User: The target is a phage regulatory CII family protein from Comamonadaceae, possibly a single domain of it.

Target sequence: MLMSATFSVGIAPGYVESEPQADIAAGMDVLDAAYLIAQTSQGGIKALAVRMGINAGTLQHKLNTNNDTHHLTLRESVRLQVVTGNAAVLHAMASELGYECRRTLPDQAEGDPVEAFMHFQSAVAEVTRAAADAHRQPSRNAVRRLDRQVQELTVMAQYLARSAQQRLADTPGGGNAY

Starting binder: MKLELTPEAEAQVERQYELMREMGLNFTREEIAIVFGLGDSAASGSPEARELIRENLIELVAASLRFVEKLKRQLQ

A model of the two together, with the target as the first chain:
Amino acid sequence: MLMSATFSVGIAPGYVESEPQADIAAGMDVLDAAYLIAQTSQGGIKALAVRMGINAGTLQHKLNTNNDTHHLTLRESVRLQVVTGNAAVLHAMASELGYECRRTLPDQAEGDPVEAFMHFQSAVAEVTRAAADAHRQPSRNAVRRLDRQVQELTVMAQYLARSAQQRLADTPGGGNAY
Amino acid sequence: MKLELTPEAEAQVERQYELMREMGLNFTREEIAIVFGLGDSAASGSPEARELIRENLIELVAASLRFVEKLKRQLQ
Repeated sequence: MLMSATFSVGIAPGYVESEPQADIAAGMDVLDAAYLIAQTSQGGIKALAVRMGINAGTLQHKLNTNNDTHHLTLRESVRLQVVTGNAAVLHAMASELGYECRRTLPDQAEGDPVEAFMHFQSAVAEVTRAAADAHRQPSRNAVRRLDRQVQELTVMAQYLARSAQQRLADTPGGGNAY
Repeated sequence: MKLELTPEAEAQVERQYELMREMGLNFTREEIAIVFGLGDSAASGSPEARELIRENLIELVAASLRFVEKLKRQLQ
């Protein structure tokens, strides 16, 4: 099945060193996702192990999907994603369970609906640009970029909605009246 | 809600409308003005735009969610 294998990964092996953030699509096995995070991480597994605070040989064994004596712990999988900024394991896990994940915004914008709306507008603009690029120059990478921007827009829209719910909860006598 | 946009924001709305139409995305100028024009005016420092966002947050959230759903549907 040529098309599905090509589309499901979307990462150029070994050549994308500038952090292919969240381009990893849902639908991957969680251990494969962890391995791909490490392979695409700047400085490789050795540098990653230093950032995670564990032995590099141990990390390599834990990331080997064929190793049944070394396992990446749940807490280690979170740290792997935090230090790399790549949430591929989270998205793979959510997809397997029938969920979609959204990224939260920094808490500094939580109490300012104007900032939330401006971030939302910016996300719409990025989707529009990605769509135009994909329309003018169709490619697998252009479609993946567009999909990523749509996911970001969905996150911003949900954050904006929570800002409105917070404002309703703060209304005197109103509570959750809607 | 009635929007009074700056000339720069009006030009931005028109550019976005033309880009979206080129791609076959069917949005009215009003829909685009609410999302792009108001946000762009606020980002440019317009105190009027910022106040409109605060005063109309619930309505803007509803419009934004409808915009996203419409956009996702048309990009399929």

Reply: All structures and binding effects here are model predictions, not experimental findings.

User: The first round edits the binder with A42W/K72T. A42, in helix 2, rests against target M118, and K72, in helix 3, against target V150. What happens?

Reply: Computed binding goes down. W42 and T72 only graze those partners, so the larger ring gains little and threonine may be too short, though neither edit is tested alone. The starting binder remains the working design.

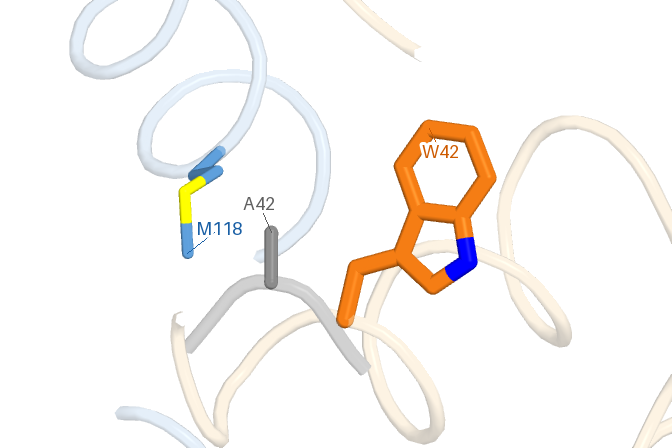
A42W beside target M118, with the old side chain in gray, the new one in orange and target residues in blue. Throughout, dashed lines are the polar contacts of just the one model drawn; the text counts only contacts that most of the models share.

User: What about E22L/R54L/F67W? E22, in helix 1, brushes target H135, while R54 and F67, in helix 3, lie against target V114 and V124.

Reply: The design ranks far worse, and the edits are dropped. No reliable binding arrangement emerges, so there are no new contacts to interpret. Losing charged side chains or crowding position 67 could be responsible.

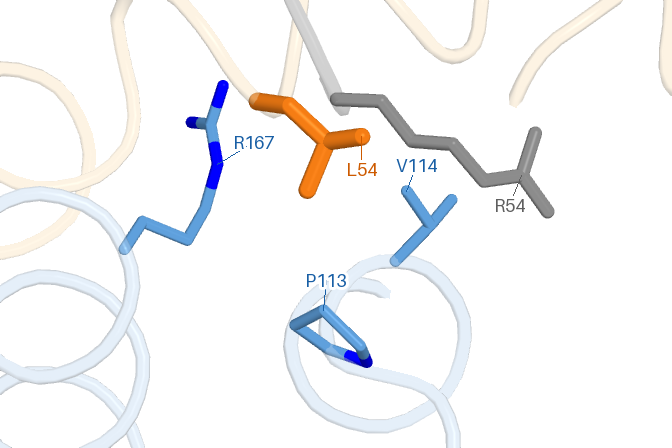
R54L with target P113, V114 and R167.

User: Next is E22I/F36Y. E22 skims target H135, and F36, in helix 2, covers target V124 and A125.

Reply: The ranking is about the same, so the working design stays. I22 still hardly reaches H135, and Y36 keeps the old contacts while adding target Q121. The extra hydroxyl appears tolerated in this combination.

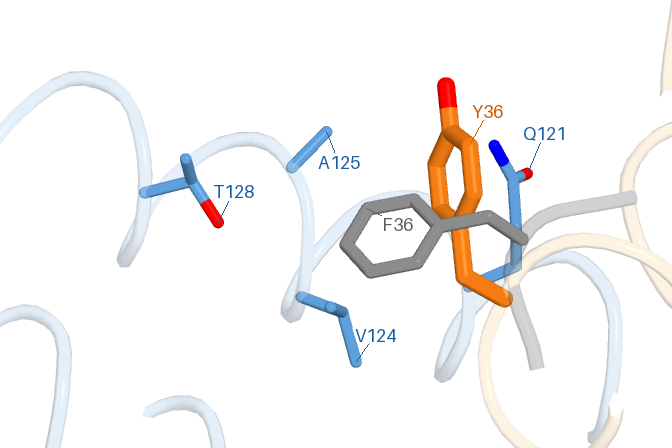
F36Y with target Q121, V124, A125 and T128.

User: And A43E alone? A43, in helix 2, has only a glancing contact with target M118.

Reply: Computed binding goes up, and A43E enters the working design. E43 now lies against M118, probably because its longer carbon chain reaches where a methyl group falls short. Elsewhere, binder R54 gains a backbone hydrogen bond with target R167, which may also contribute.

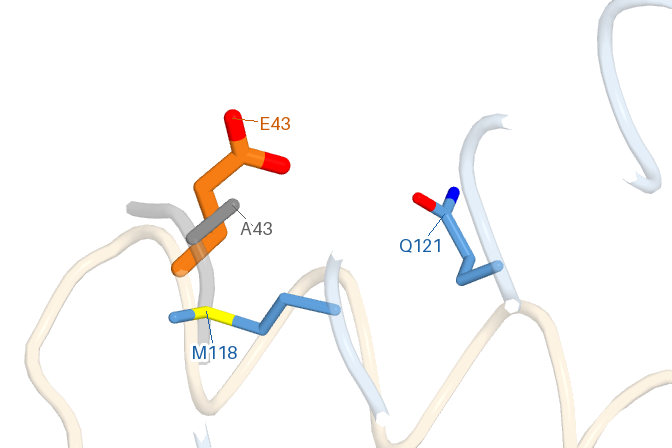
A43E with target M118 and Q121.

User: How does L19A/F67A/L75Q fare? L19, in helix 1, contacts target T128, and F67 contacts target V124. L75, at the end of helix 3, sits loosely near target V127, A131, L146 and V150.

Reply: It ranks far worse and is discarded. The prediction cannot place the binder with confidence. Shrinking two hydrophobic side chains and making another polar plausibly removes too much packing, but their separate roles are unresolved.

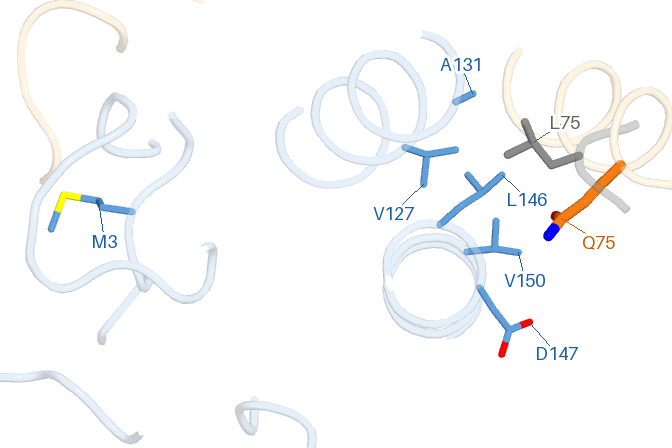
L75Q with target V127, A131, L146 and V150.

User: What if that loosely placed leucine changes by itself, as L75I?

Reply: Predicted binding goes down, so leucine stays. I75 actually makes firmer contact with target L146, and the contacts do not explain the loss. One possibility is that isoleucine, which branches close to the backbone, suits the helix less well.

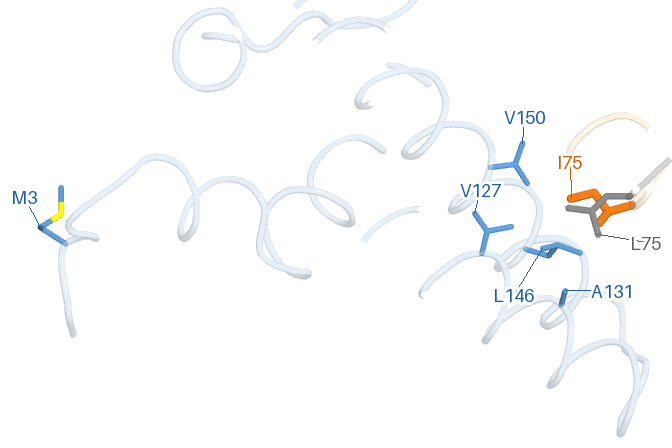
L75I with target V127, A131, L146 and V150.

User: Now R29K, in helix 2. R29 has no lasting contact with the target.

Reply: This ranks worse, and arginine is retained. K29 keeps the positive charge and likewise makes no consistent target contact. The interface offers no clear explanation, so an effect within the binder is only a guess.

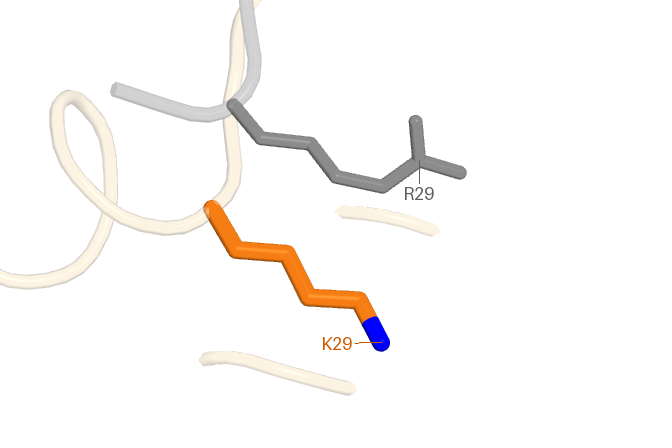
R29K, with no target residue close enough to be drawn.

User: The next round is G39P/L57W/I58P. G39, in helix 2, barely reaches target F117, M118 and Q121. In helix 3, L57 meets target P113 and R167, and I58 meets target A164, R167 and L168.

Reply: Computed binding goes up, and all three join the working design. P39 packs against the residues that glycine only approached. W57 spreads across target P113, A116, F117, L160, S163 and R167 and hydrogen-bonds to S163, while P58 keeps only L168.

Tryptophan offers a broad nonpolar face and a ring NH, which seem to suit this mostly hydrophobic patch with its serine. Proline can strain a helix, yet the combination tolerates it. No single edit can be given the credit.

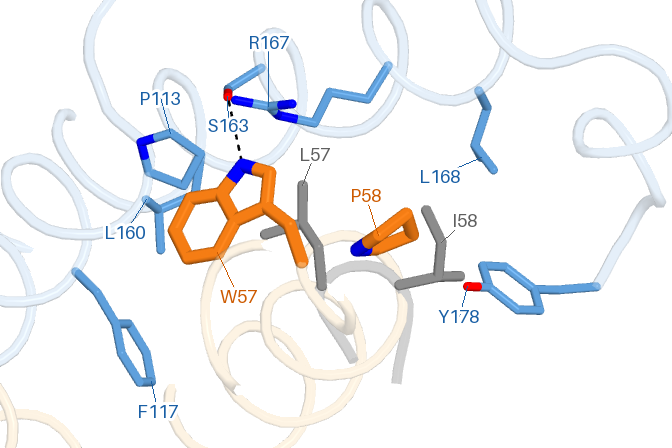
L57W/I58P with target P113, F117, L160, S163, R167 and L168.

User: What of M23R/R54Q/L60E? M23, in helix 1, lies on target A131, A132 and H135. R54 touches target V114 and forms a salt bridge with target D112. L60, in helix 3, leans on target F117.

Reply: Predicted binding goes down sharply, and the set is rejected. The binder shifts, with R23 close to the like-charged target R136. Q54 loses the salt bridge, and E60 puts an acid against the nonpolar F117 ring. Any of these could be costly.

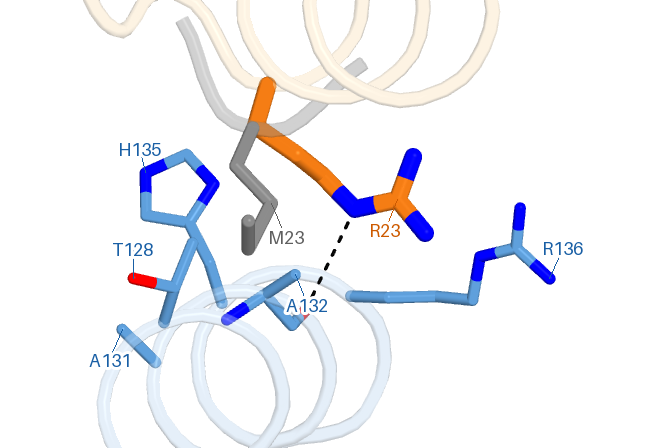
M23R with target A131, A132, H135 and R136.

User: Then D40S/F67R? D40, in helix 2, hydrogen-bonds to target Q121, and F67 sits against target V124.

Reply: The pair ranks far worse and is not kept. No dependable complex is predicted, as also happens with tryptophan or alanine at 67. That pattern suggests phenylalanine has the size and nonpolar character this spot needs, although each replacement comes with other edits.

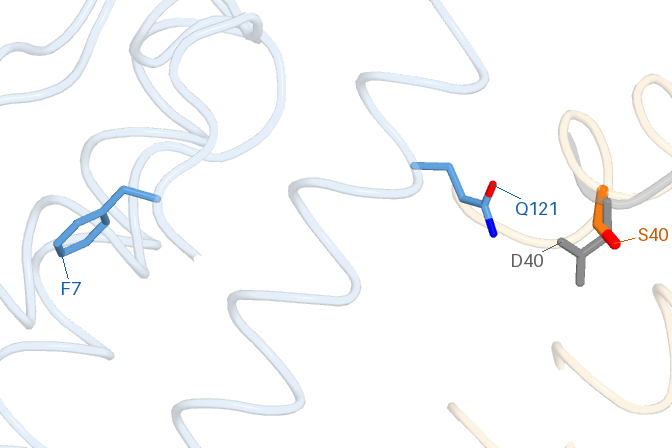
D40S with target F7 and Q121.

User: How about M23I/S46D? M23 contacts target A131, A132 and H135, while S46, in a loop, makes no regular target contact.

Reply: The design ranks better, and both edits are carried forward. I23 keeps the same partners, and D46 also stays clear of the target. The hydrogen bond from binder D40 to target Q121 even disappears, so the contacts do not account for the gain. A less flexible side chain at 23 or a steadier loop might help.

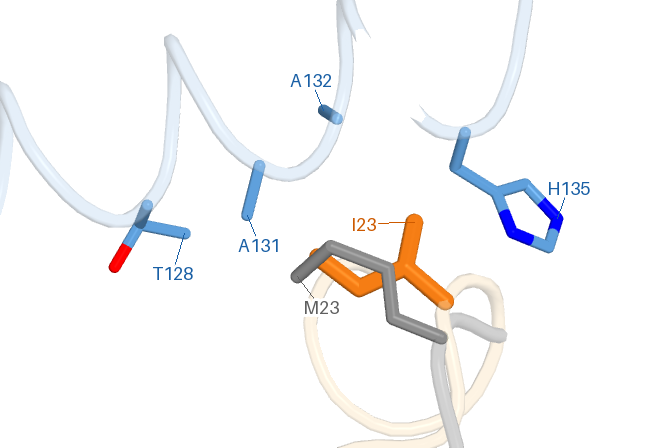
M23I with target T128, A131, A132 and H135.

User: What does L60I do? L60 rests on target F117.

Reply: Computed binding is essentially unchanged, and the working design keeps leucine. I60 also packs against F117, suggesting that a hydrophobic side chain of similar size can serve here.

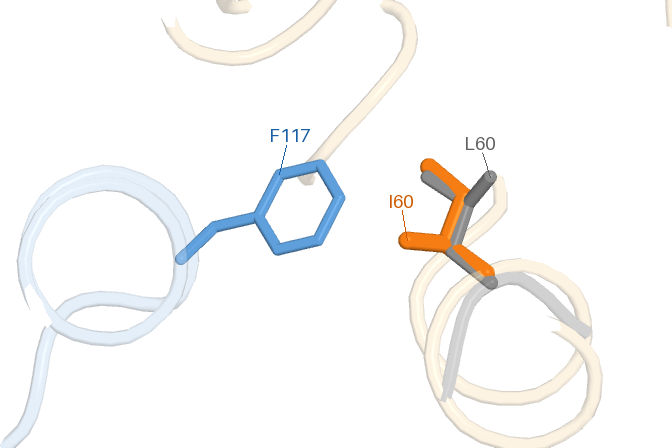
L60I with target F117.

User: Next comes R50E/L60G/K72L, all in helix 3. R50 contacts target V114, and L60 contacts target F117. K72 lies along target V150 and hydrogen-bonds to target T154.

Reply: It ranks far worse, leaving the working design as it is. E50 and G60 scarcely reach their partners, and L72 keeps V150 but cannot make the hydrogen bond. Binder L38 also loses F117, and binder W57 loses target S163. Thinner packing around F117 is one plausible cause, and glycine may loosen the helix too.

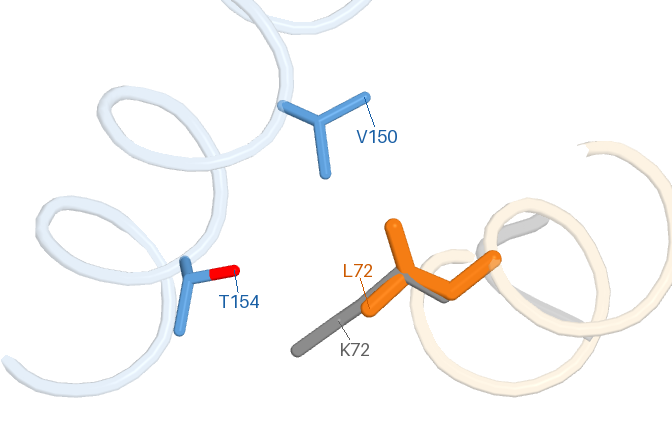
K72L with target V150 and T154.

User: And D40E/R50L/V68S? D40 now only brushes target Q121, R50 meets target V114, and V68, in helix 3, sits against target F120 and L153.

Reply: Computed binding goes down, so these are left out. E40 merely grazes target M118 and Q121, and L50, like glutamate before it, hardly reaches V114. S68 keeps both partners, but its hydroxyl probably suits that nonpolar patch less well than valine does. The effects cannot be separated.

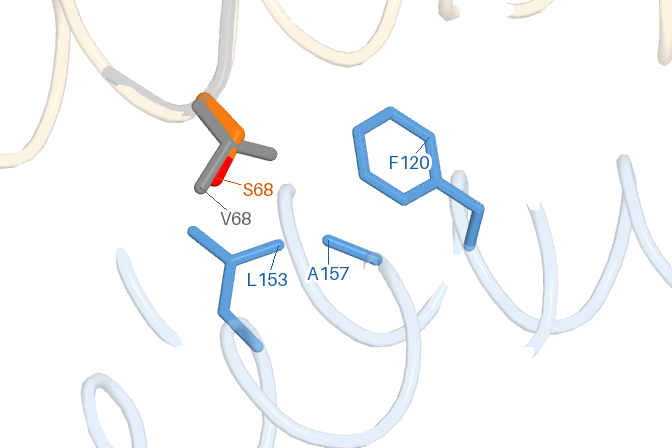
V68S with target F120, L153 and A157.

User: What about S64Q? S64, in helix 3, is tucked against target F120.

Reply: This single edit ranks far worse, and serine stays. Q64 keeps F120 and adds both packing and a backbone hydrogen bond with target F117. However, binder L19, V35 and I53 lose their contacts with target T128, F120 and P113, respectively. The likely problem is a long polar side chain crowding a tight space and disturbing the wider fit.

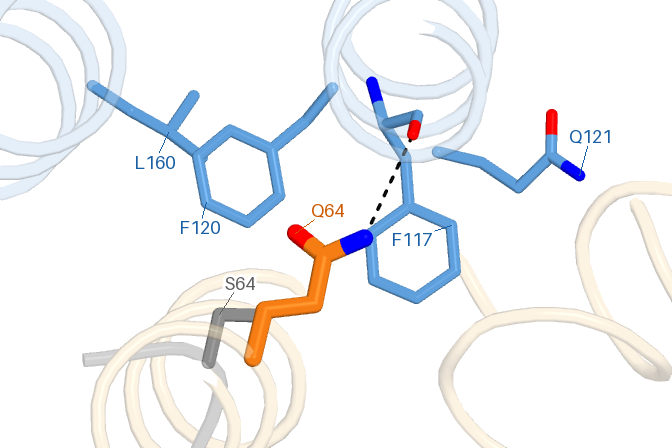
S64Q with target F117, F120, Q121 and L160.

User: What happens with F36Y/P39Q/L75Y? F36 covers target Q121, V124 and A125 and has a backbone hydrogen bond with Q121. P39 lies on target F117, M118 and Q121, and L75 is loosely near target V127, A131, L146 and V150.

Reply: Predicted binding goes down steeply, and none is adopted. The binder moves: Y36 keeps V124 and hydrogen-bonds to target T128, Q39 loses F117, and Y75 contacts L146. The salt bridge from binder E22 to target R136 is lost, as is the hydrogen bond from binder W57 to target S163. Since F36Y appears tolerated in an earlier design, the other edits are more suspect, though none is isolated.

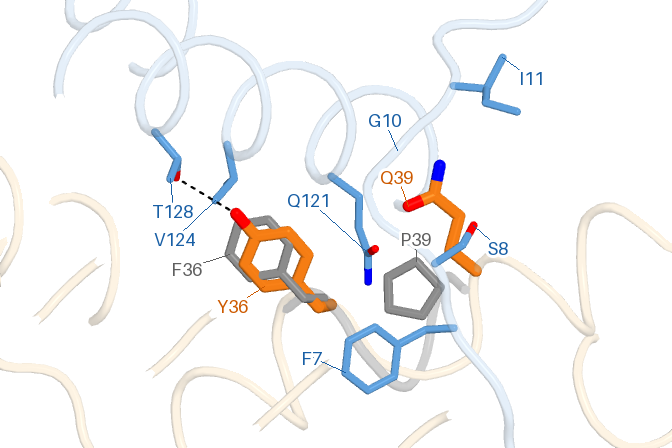
F36Y/P39Q with target Q121, V124 and T128, the old binder laid onto the new pose.

User: Which design is best overall?

Reply: The working design, carrying M23I/G39P/A43E/S46D/L57W/I58P. It ranks far better than the start, and its interface is confidently predicted.

Final binder: MKLELTPEAEAQVERQYELMREIGLNFTREEIAIVFGLPDSAESGDPEARELIRENWPELVAASLRFVEKLKRQLQ

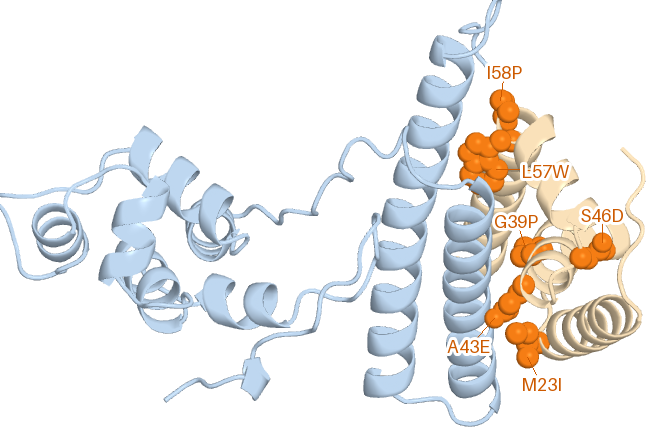
The whole final complex, with the target in pale blue, the binder in pale orange and side chains that differ from the start as orange spheres.

User: So what does this target want from a binder?

Reply: The predictions favor close hydrophobic packing along its helices. Target F117 is surrounded by binder L38, P39, I53, W57 and L60, with isoleucine an acceptable alternative at 60. Target F120 and V124 are covered by binder V35, F36, a small S64, F67 and V68. Further along, nonpolar binder L19 meets target T128, and I23 meets target A131 and A132.

Around that core, they favor long or hydrogen-bonding side chains, each listed here with its target partner: E43 on M118, R50 on V114, W57 with S163, K72 with T154, and salt bridges from E22 to R136 and R54 to D112.

They disfavor glutamine at 64, isoleucine at 75 and lysine at 29. With less certainty, because the edits come in groups, they also argue against replacing F67, putting an acid or glycine at 60, and placing a positive charge at 23 near target R136. An added contact is favored only when the design as a whole still fits.